The target is the CRISPR-associated protein Csx3 from Prosthecochloris marina, and the binder is a nanobody. The site poses a mixed chemical problem. Its strands offer greasy side chains (L16, C17, M18) beside charged ones (K5, D7, E9), and its loops add prolines (P22, P56, P81) and exposed backbone that can hydrogen-bond. A binder has to cover the greasy parts without stranding polar groups or setting like charges against each other.

Every structure and every verdict on binding below is computed; none is a laboratory measurement. Numbering is sequential along each chain, so it does not follow antibody schemes.

Target sequence: MEVYKIDLENNNILQLCMGDVPAQNDVLVQTVEKKLDELIAAKKIYGGEIIKINGPATLPIAFVLAHKLNHLYEAVAMYDPKLSKYVIVITHGPKYRVGDLVD

Starting nanobody: DVQLVESGGGLVQAGGSLGLSCAASGTLSSFNQMGWYRQAPGKQREMVATSASGFRPNYADSAKGRFTISRDNAKNTVYLQMNSLKPEDTAVYYCNYIAIDLFEGYDAYWGQGTQVTVSS

Predicted structure:
């Protein structure tokens, strides 16, 4: 019974899905913040070169994701279903540029 | 309002296969998540697989490698192909539809469920 699910796959893919309990963004963003803090405390999220994000989100959820992950990774990418690739949305250089497509 | 109709459940021997389908109708959202949950007697309902609007599907650990979710967007229908079935897969399987709004969150709708029974 959850409002939103976040799992980490292969240490660099964040899998998102809507949960089975409907909620508005006030509860959703609190849930995302808590789940990310738990993954960080458990050292499952610990930083690296790139984090790839797959799955549906609302715009407020995307801001929480960016805020929590920005300083941990050289780059953050989000999956674009039409391109069937991850799009670099945050980068600290120099390996990646915003808009780059990665697998 | 969204209405969901599941089909494809039944009795199958262990090691066998079943395909489930769920057709959505009504006031549908272009941004949505469809998925399958299951509930065995005396257990909590658990996610099996989800597929959101062209994103890569998400699977429960118990389903990985055996089950495949797919969608026919023209028919607003989601499918679950279940292979290598085990008695532990016995449950009522529910279709779930989530209408997602980028600014407001989401609404959830449920089907009536279809029984899957896997015999030894």
């Amino acid at each position: 019974m959850e409002v939103y699910k976040i799992d980490l796959e292969n240490n660099n893919i964040l899998q998102l899905c809507m949960g089975d309990v409907p909620a508005q963004n006030d509860v959703l963003v609190q849930t995302v913040e808590k789940k990310l803090d738990e993954l960080i405390a458990a050292k499952k999220i610990y930083g690296g070169e790139i984090i790839k994000i797959n799955g549906p989100a609302t715009l407020p959820i995307a801001f929480v994701l960016a805020h929590k992950l920005n300083h941990l990774y050289e780059a953050v990418a989000m999956y674009d279903p039409k391109l069937s690739k991850y799009v670099i949305v945050i980068t600290h250089g120099p390996k990646y540029r915003v808009g780059d497509l990665v697998d | 309002d969204v209405q969901l109709v599941e089909s494809g459940g039944g009795l199958v021997q262990a090691g066998g296969s079943l395909g489930l389908s769920c057709a959505a109708s009504g006031t549908l959202s272009s941004f949505n998540q469809m998925g399958w949950y299951r509930q065995a007697p005396g257990k909590q309902r658990e996610m099996v697989a989800t597929s959101a609007s062209g994103f890569r599907p998400n699977y429960a650990d118990s389903a990985k490698g055996r089950f495949t979710i797919s969608r026919d967007n023209a028919k607003n229908t989601v499918y679950l192909q279940m292979n290598s079935l085990k008695p532990e897969d016995t449950a009522v399987y529910y279709c779930n539809y989530i209408a997602i709004d980028l600014f407001e969150g989401y609404d959830a709708y449920w089907g009536q469920g279809t029984q899957v029974t896997v015999s030894s």

In the starting model, binder residues F31, A52 and F55 pack on the target's P56, with F55 also reaching N54, G55, Y79 and P81. The Q33 side chain hydrogen-bonds to the backbone of M18. From CDR3, I98 and I100 pack on M18, L102 and F103 on L59, and Y106 reaches into the loop around G19 to P22.

### S53T/N58F/L102W

Due to S53T/N58F/L102W, the interaction is predicted to be plainly reinforced, and all three mutations are carried forward. In CDR2, N58 only grazes the strand residues Q15, L16 and C17, whereas F58 packs on them and on K5 and D7. In CDR3, W102 keeps L102's backbone pairing with L59 and adds packing on T58. T53 stays at the fringe, near P81, as S53 does. The added aromatic surface probably helps, but the three mutations are not separated.

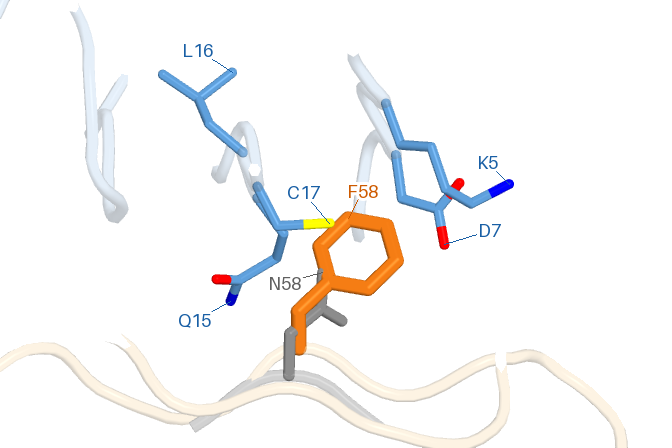
Close-up of N58F, with the old side chain in gray, the new one in orange and the target's K5, D7, Q15, L16 and C17 in blue. These views use one predicted model apiece and draw its polar contacts as dashes; a bond that most other predictions lack is treated as absent in the text.

### Q33F/I98A

The Q33F/I98A variant, modelled in complex with the target, is seemingly a much weaker binder, so the running best stands. Q33 (CDR1) hydrogen-bonds through its side chain to the backbone of M18 and packs there too; I98 (CDR3) packs on the same methionine. The model finds no reliable placement for the variant, so its new contacts are unknown. Phenylalanine cannot replace the hydrogen bond, and alanine offers less greasy surface; either loss may matter.

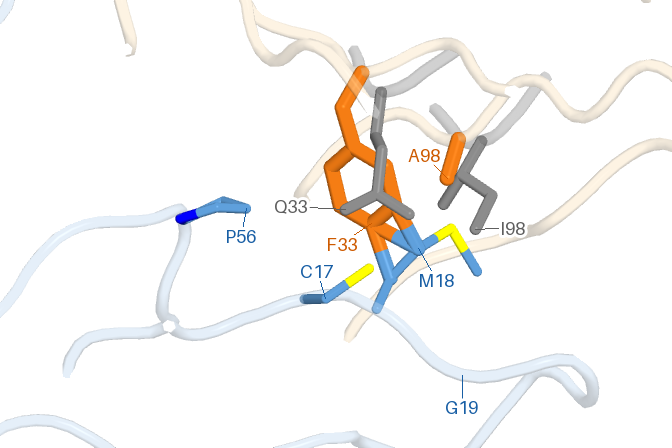
Close-up of Q33F and I98A near the target's C17, M18, G19 and P56.

### F103V/E104Y

F103V/E104Y is predicted to render the binder less potent at binding the target, by a plain margin, and is set aside. Both residues are in CDR3. F103 packs on L59 and its backbone hydrogen-bonds to N25; V103 keeps the hydrogen bond but loses the packing. E104 gives a backbone hydrogen bond to Q24, while Y104 merely brushes Q24 and N25. The smaller valine probably covers L59 less well, though the lost hydrogen bond could contribute equally.

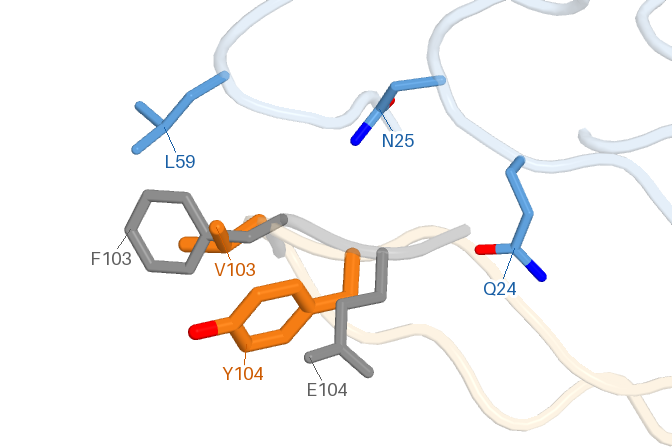
Close-up of F103V and E104Y beside the target's Q24, N25 and L59.

### Q33M/F58N

For binding to the target, Q33M/F58N is predicted to be very harmful, and neither mutation is kept. This design removes the Q33 side chain that hydrogen-bonds to M18's backbone, and returns position 58 to its starting asparagine, giving up the F58 packing across K5, D7, Q15, L16 and C17. Methionine is greasy enough for M18 but cannot make glutamine's hydrogen bond. With no dependable model of the variant, the two losses cannot be weighed separately.

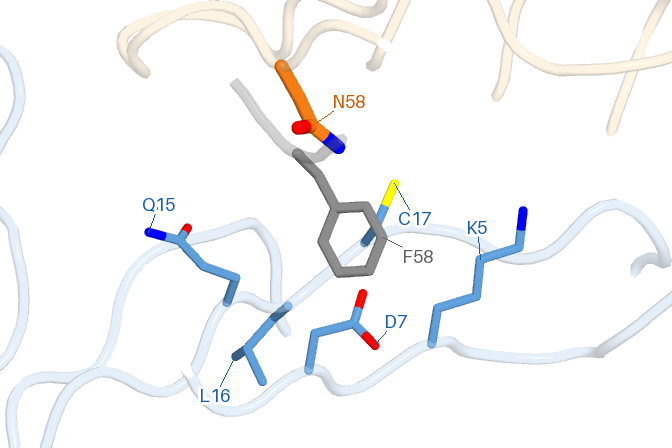
Close-up of F58N over the target's K5, D7, Q15, L16 and C17.

### F58I/F103H

If F58I/F103H goes ahead, the running best is predicted to be the better binder of the target by a wide margin, so it is retained. F58 lies across the strand patch from K5 to C17; F103 packs on L59 and hydrogen-bonds through its backbone to N25. Isoleucine is still greasy but lacks the flat aromatic ring, and histidine is more polar than phenylalanine. Which change does the damage is unclear, as the variant's placement is unresolved.

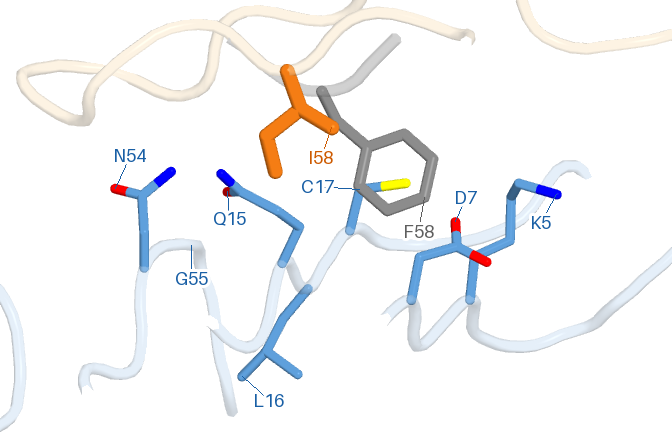
Close-up of F58I with the target's K5, D7, Q15, L16, C17, N54 and G55.

### A52W

Due to A52W, the interaction is predicted to be badly undermined, and the running best keeps its alanine. A52 is a small CDR2 residue packed on P56, a loop proline that F31 and F55 also touch. Tryptophan could in principle stack on a proline, yet the model cannot place this variant with any certainty. As the mutation stands alone, the predicted loss belongs to it; the likeliest reason is that the space beside P56 is too tight for so large a side chain.

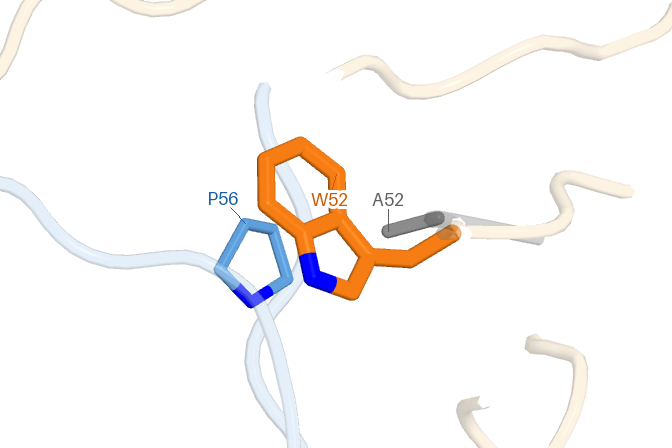
Close-up of A52W next to the target's P56.

### F31V/G54S/Y59R

The F31V/G54S/Y59R variant, modelled in complex with the target, is seemingly a far weaker binder, and it goes no further. F31 (CDR1) packs on P56. In CDR2, G54 sits at the margin near Y79 and P81, and Y59 sits near D7. Arginine has the charge to suit D7, so the result is not an obvious electrostatic clash. Valine's smaller surface on P56 may be part of the cost, but the model leaves the new contacts undefined and the mutations untangled.

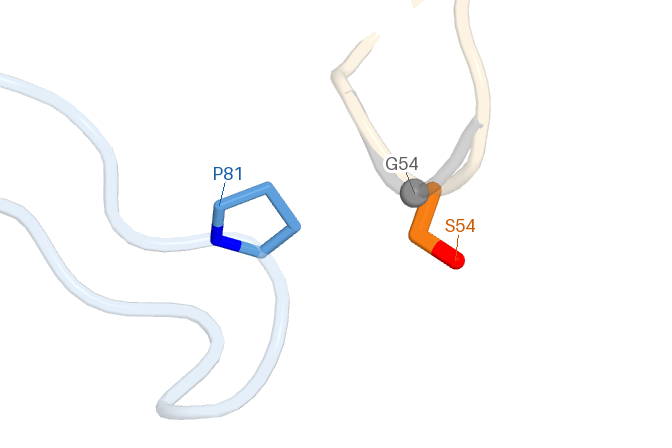
Close-up of G54S near the target's P81.

### T50Y/W102N

T50Y/W102N is predicted to render the binder much less potent at binding the target, and W102 stays. T50, in CDR2, lies close to C17 without real packing. W102 packs on T58 and L59 and pairs with L59 through its backbone. Asparagine is small and polar, a poor substitute for tryptophan's greasy surface, which may explain some of the loss. The larger tyrosine at position 50 may also be at fault; no trustworthy pose is available to decide.

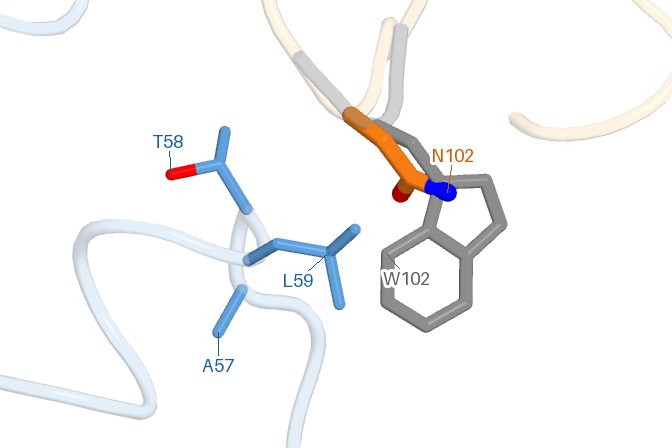
Close-up of W102N by the target's A57, T58 and L59.

### F58D

For binding to the target, F58D is predicted to be severely harmful, and the phenylalanine remains. Here position 58 changes alone, so the loss can be assigned to it. F58 packs on K5, D7, Q15, L16 and C17. Aspartate removes the aromatic surface and puts a negative charge near D7, which is probably unfavorable even with K5 close by. The variant's own contacts cannot be read, because its modelled position is uncertain.

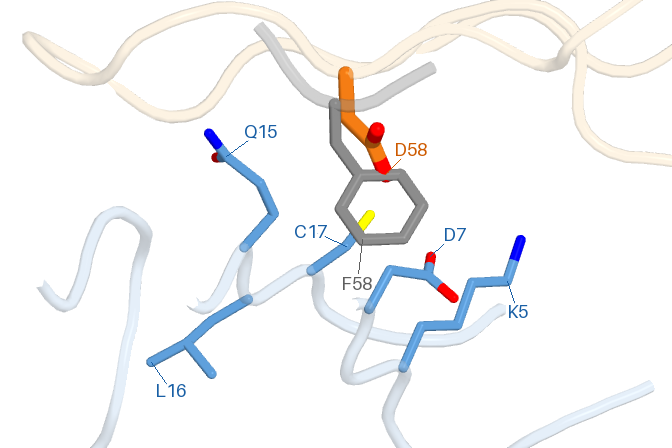
Close-up of F58D among the target's K5, D7, Q15, L16 and C17.

### A52L/T53Y/R56V

If A52L/T53Y/R56V goes ahead, the running best is predicted to be the better binder of the target by a large margin; it stays unchanged. All three positions are in CDR2. A52 packs on P56, T53 lies near P81, and R56 packs on N54 and Y79 while its backbone hydrogen-bonds to N54. Valine is much shorter than arginine and would cover less of Y79, while leucine and tyrosine add bulk. The model does not settle on a binding mode, so blame remains shared.

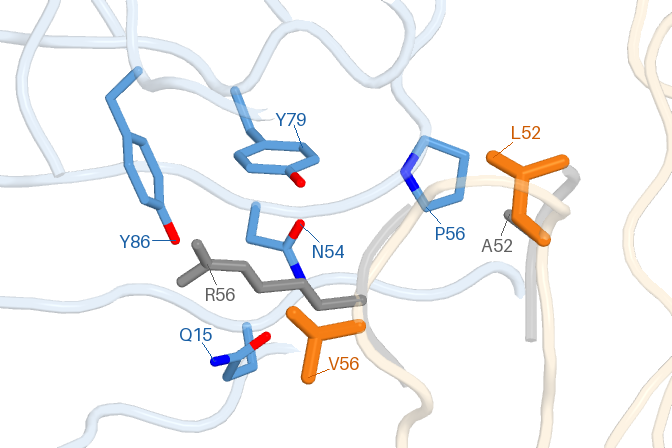
Close-up of A52L and R56V with the target's Q15, N54, P56, Y79 and Y86.

### F58N/W102L

Due to F58N/W102L, the interaction is predicted to be heavily undermined, so both aromatic residues stay. The design restores the starting residue at each position. It gives up F58's packing on the K5-to-C17 patch and W102's packing on T58 and L59. Less aromatic surface is a plausible reason, but the starting nanobody carries these same two residues and still has a defined pose. The contacts do not explain why the model loses its footing here.

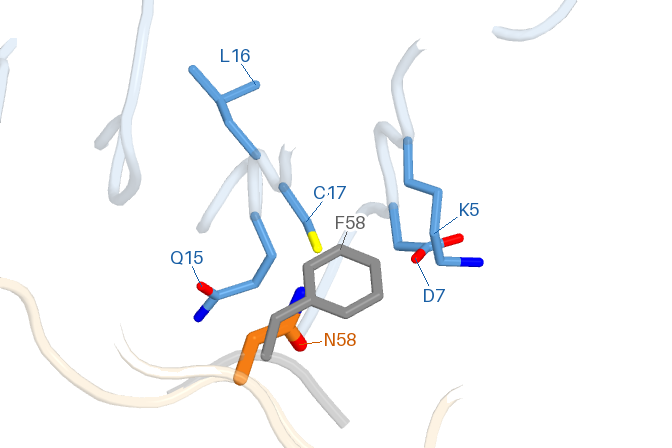
Close-up of F58N over the target's K5, D7, Q15, L16 and C17.

### A108P

The A108P variant, modelled in complex with the target, is seemingly a stronger binder, by a plain margin, and becomes the running best. At the end of CDR3, A108 just grazes P22, while P108 packs on both D20 and P22. Elsewhere, K64 gains a salt bridge with E9, T50 packs on C17 and R45 on M1. In exchange, F31 leaves P56, Y106 leaves P22 and E104 loses its backbone hydrogen bond to Q24. Proline's larger greasy surface probably helps at the loop.

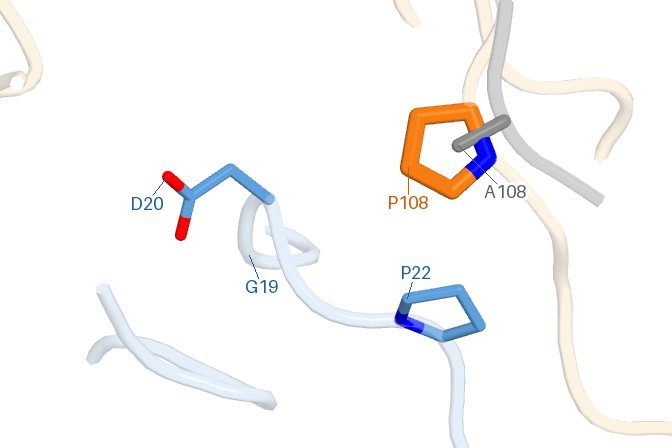
Close-up of A108P by the target's G19, D20 and P22.

### F55W/E104L/G105W

F55W/E104L/G105W is predicted to render the binder far less potent at binding the target, and the running best is kept. F55 (CDR2) fills the space among N54, G55, P56, Y79 and P81. In CDR3, E104 sits lightly by N25 and T58, and G105 by A23, Q24, N25 and L28. Two tryptophans add much bulk, most of all where glycine has no side chain, and crowding is a reasonable suspicion. Without a stable predicted pose, no single mutation can be blamed.

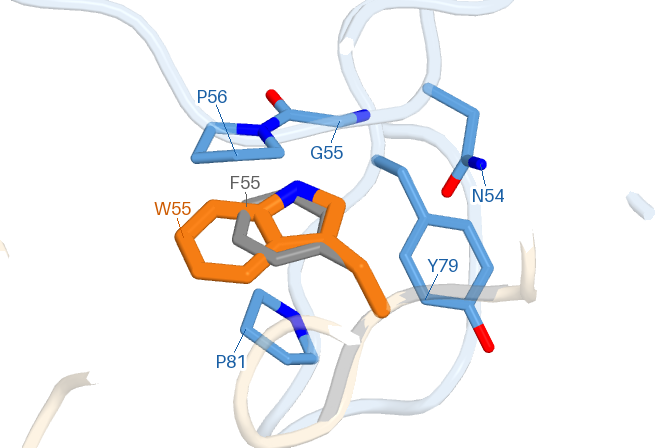
Close-up of F55W among the target's N54, G55, P56, Y79 and P81.

### Q33Y

For binding to the target, Q33Y is predicted to be strongly harmful, and glutamine is retained. This time position 33 changes alone. Q33's side chain both hydrogen-bonds to M18's backbone and packs on M18. Tyrosine also has a polar group, but on a bulkier ring, so it may not fit where glutamine does. The variant's docking is too uncertain to show what replaces the lost contacts.

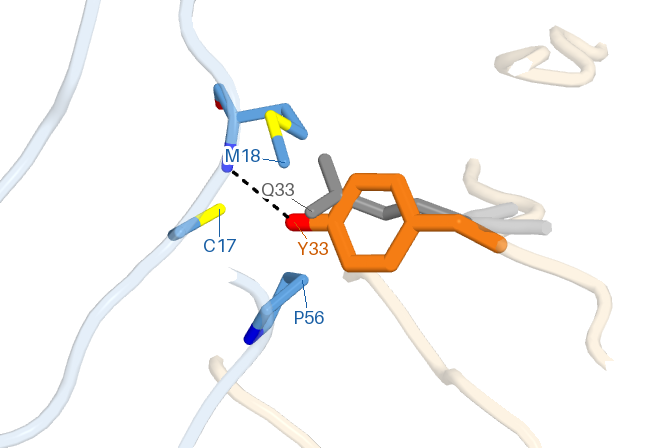
Close-up of Q33Y near the target's C17, M18 and P56.

### G54A/Y59W

If G54A/Y59W goes ahead, the running best is predicted to be the much better binder of the target, so it holds its place. Unusually, the contacts look respectable: A54 now packs on P81, W59 stays near D7 as Y59 does, W102 adds A57 and Y106 adds G19. Against this, T50 no longer packs on C17 and K64 loses its salt bridge with E9. Those losses may contribute, but the contacts do not account for so large a drop.

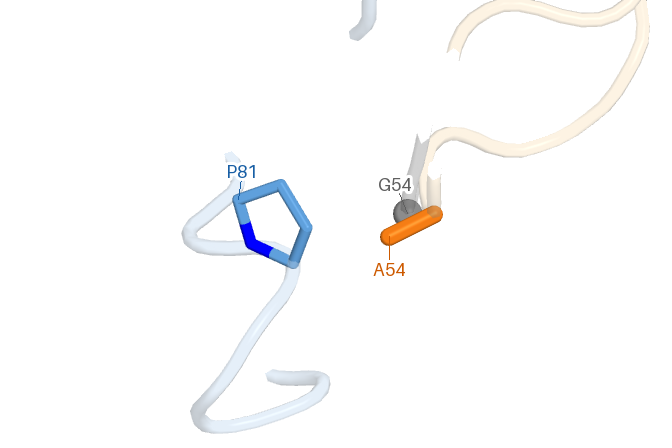
Close-up of G54A beside the target's P81.

### Y106F

Due to Y106F, the interaction is predicted to be essentially undisturbed, and the running best keeps its tyrosine. Y106, in CDR3, hydrogen-bonds through its side chain to the backbones of V3 and G19, packs on M18 and L28, and pairs with A23 through its backbone. F106 drops the side-chain hydrogen bonds and keeps the rest. Those hydrogen bonds therefore seem to add little in the model, perhaps because the ring's greasy packing survives.

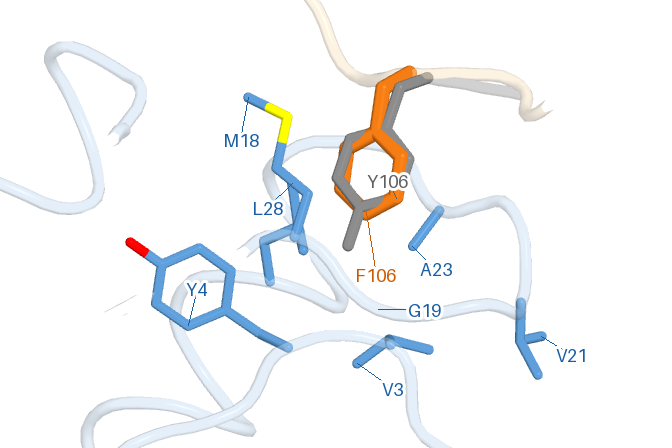
Close-up of Y106F with the target's V3, Y4, M18, G19, V21, A23 and L28.

### A99S/Y106K

The A99S/Y106K variant, modelled in complex with the target, is seemingly a far stronger binder, and both mutations are carried forward. S99 barely meets M18, and K106 gives up nearly all of Y106's contacts, keeping a light touch on P22. The gain seems to come from rearrangement: W102 now packs on M18, P22 and L28, among others, and F103 on Y4, M18 and L28. These aromatics may be taking over greasy surface that Y106 covered. The two mutations are not separated.

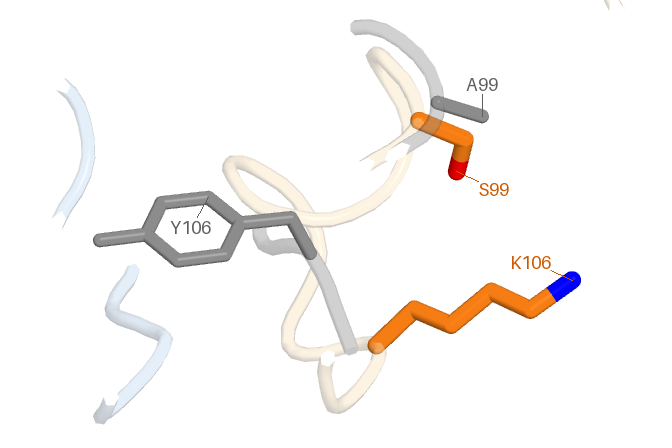
Close-up of A99S and Y106K, with the old binder laid onto the new pose and no target residue near enough to be drawn.

### F58D/E104R/P108Q

F58D/E104R/P108Q is predicted to render the binder far less potent at binding the target, and the running best is unchanged. F58 still packs on K5, D7, Q15, L16 and C17, P108 packs on D20, and E104 skims Q24. Aspartate again trades aromatic surface for a negative charge near D7, a likely source of harm. The parts played by arginine and glutamine are unknown, since the variant has no well-defined pose.

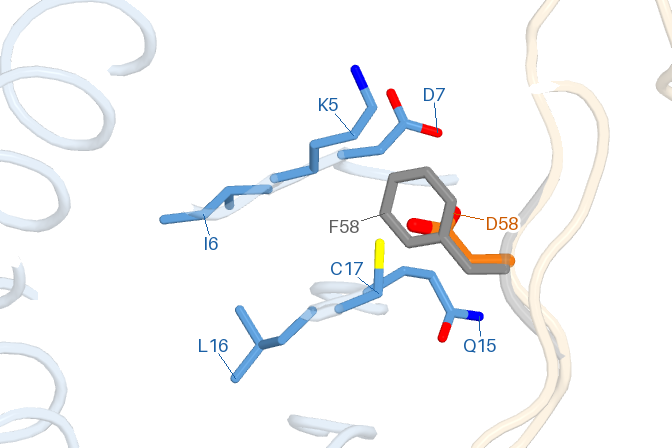
Close-up of F58D, with the variant laid onto the earlier design's pose, near the target's K5, I6, D7, Q15, L16 and C17.

### The design that stands

The overall best carries S53T/N58F/L102W, A108P and A99S/Y106K, and is predicted to bind far better than the starting nanobody.

Final nanobody: DVQLVESGGGLVQAGGSLGLSCAASGTLSSFNQMGWYRQAPGKQREMVATSATGFRPFYADSAKGRFTISRDNAKNTVYLQMNSLKPEDTAVYYCNYISIDWFEGKDPYWGQGTQVTVSS

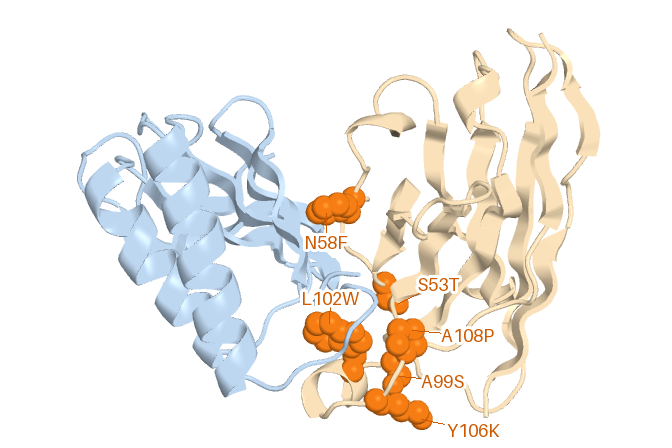
The whole final complex, with the target in pale blue, the binder in pale orange and the side chains that differ from the start as orange spheres.

### What this target wants from a binder

The predictions favor an aromatic residue at 58, lying over K5, D7, Q15, L16 and C17. Aspartate fails there on its own; asparagine and isoleucine fail only alongside other mutations. They also favor glutamine at 33, which can both pack on M18 and hydrogen-bond to its backbone. Tyrosine alone is poor there, and phenylalanine and methionine fare no better in combinations. At 52, beside P56, a small residue is preferred: tryptophan alone is costly, and leucine fails in company.

In CDR3, the predictions favor large aromatics at 102 and 103 for the greasy surface around M18 and L28, though every change at those positions came with others. Proline at 108 suits the D20 and P22 loop. Position 106 tolerates losing its side-chain hydrogen bonds, and lysine there looks excellent together with serine at 99, with the credit shared. F55 and R56 are best left alone until their mutations are tested singly.

What to avoid, on these predictions, is negative charge at 58 near D7, extra bulk against P56, and trust in contacts alone: G54A/Y59W keeps a plausible interface and is still predicted to bind much worse.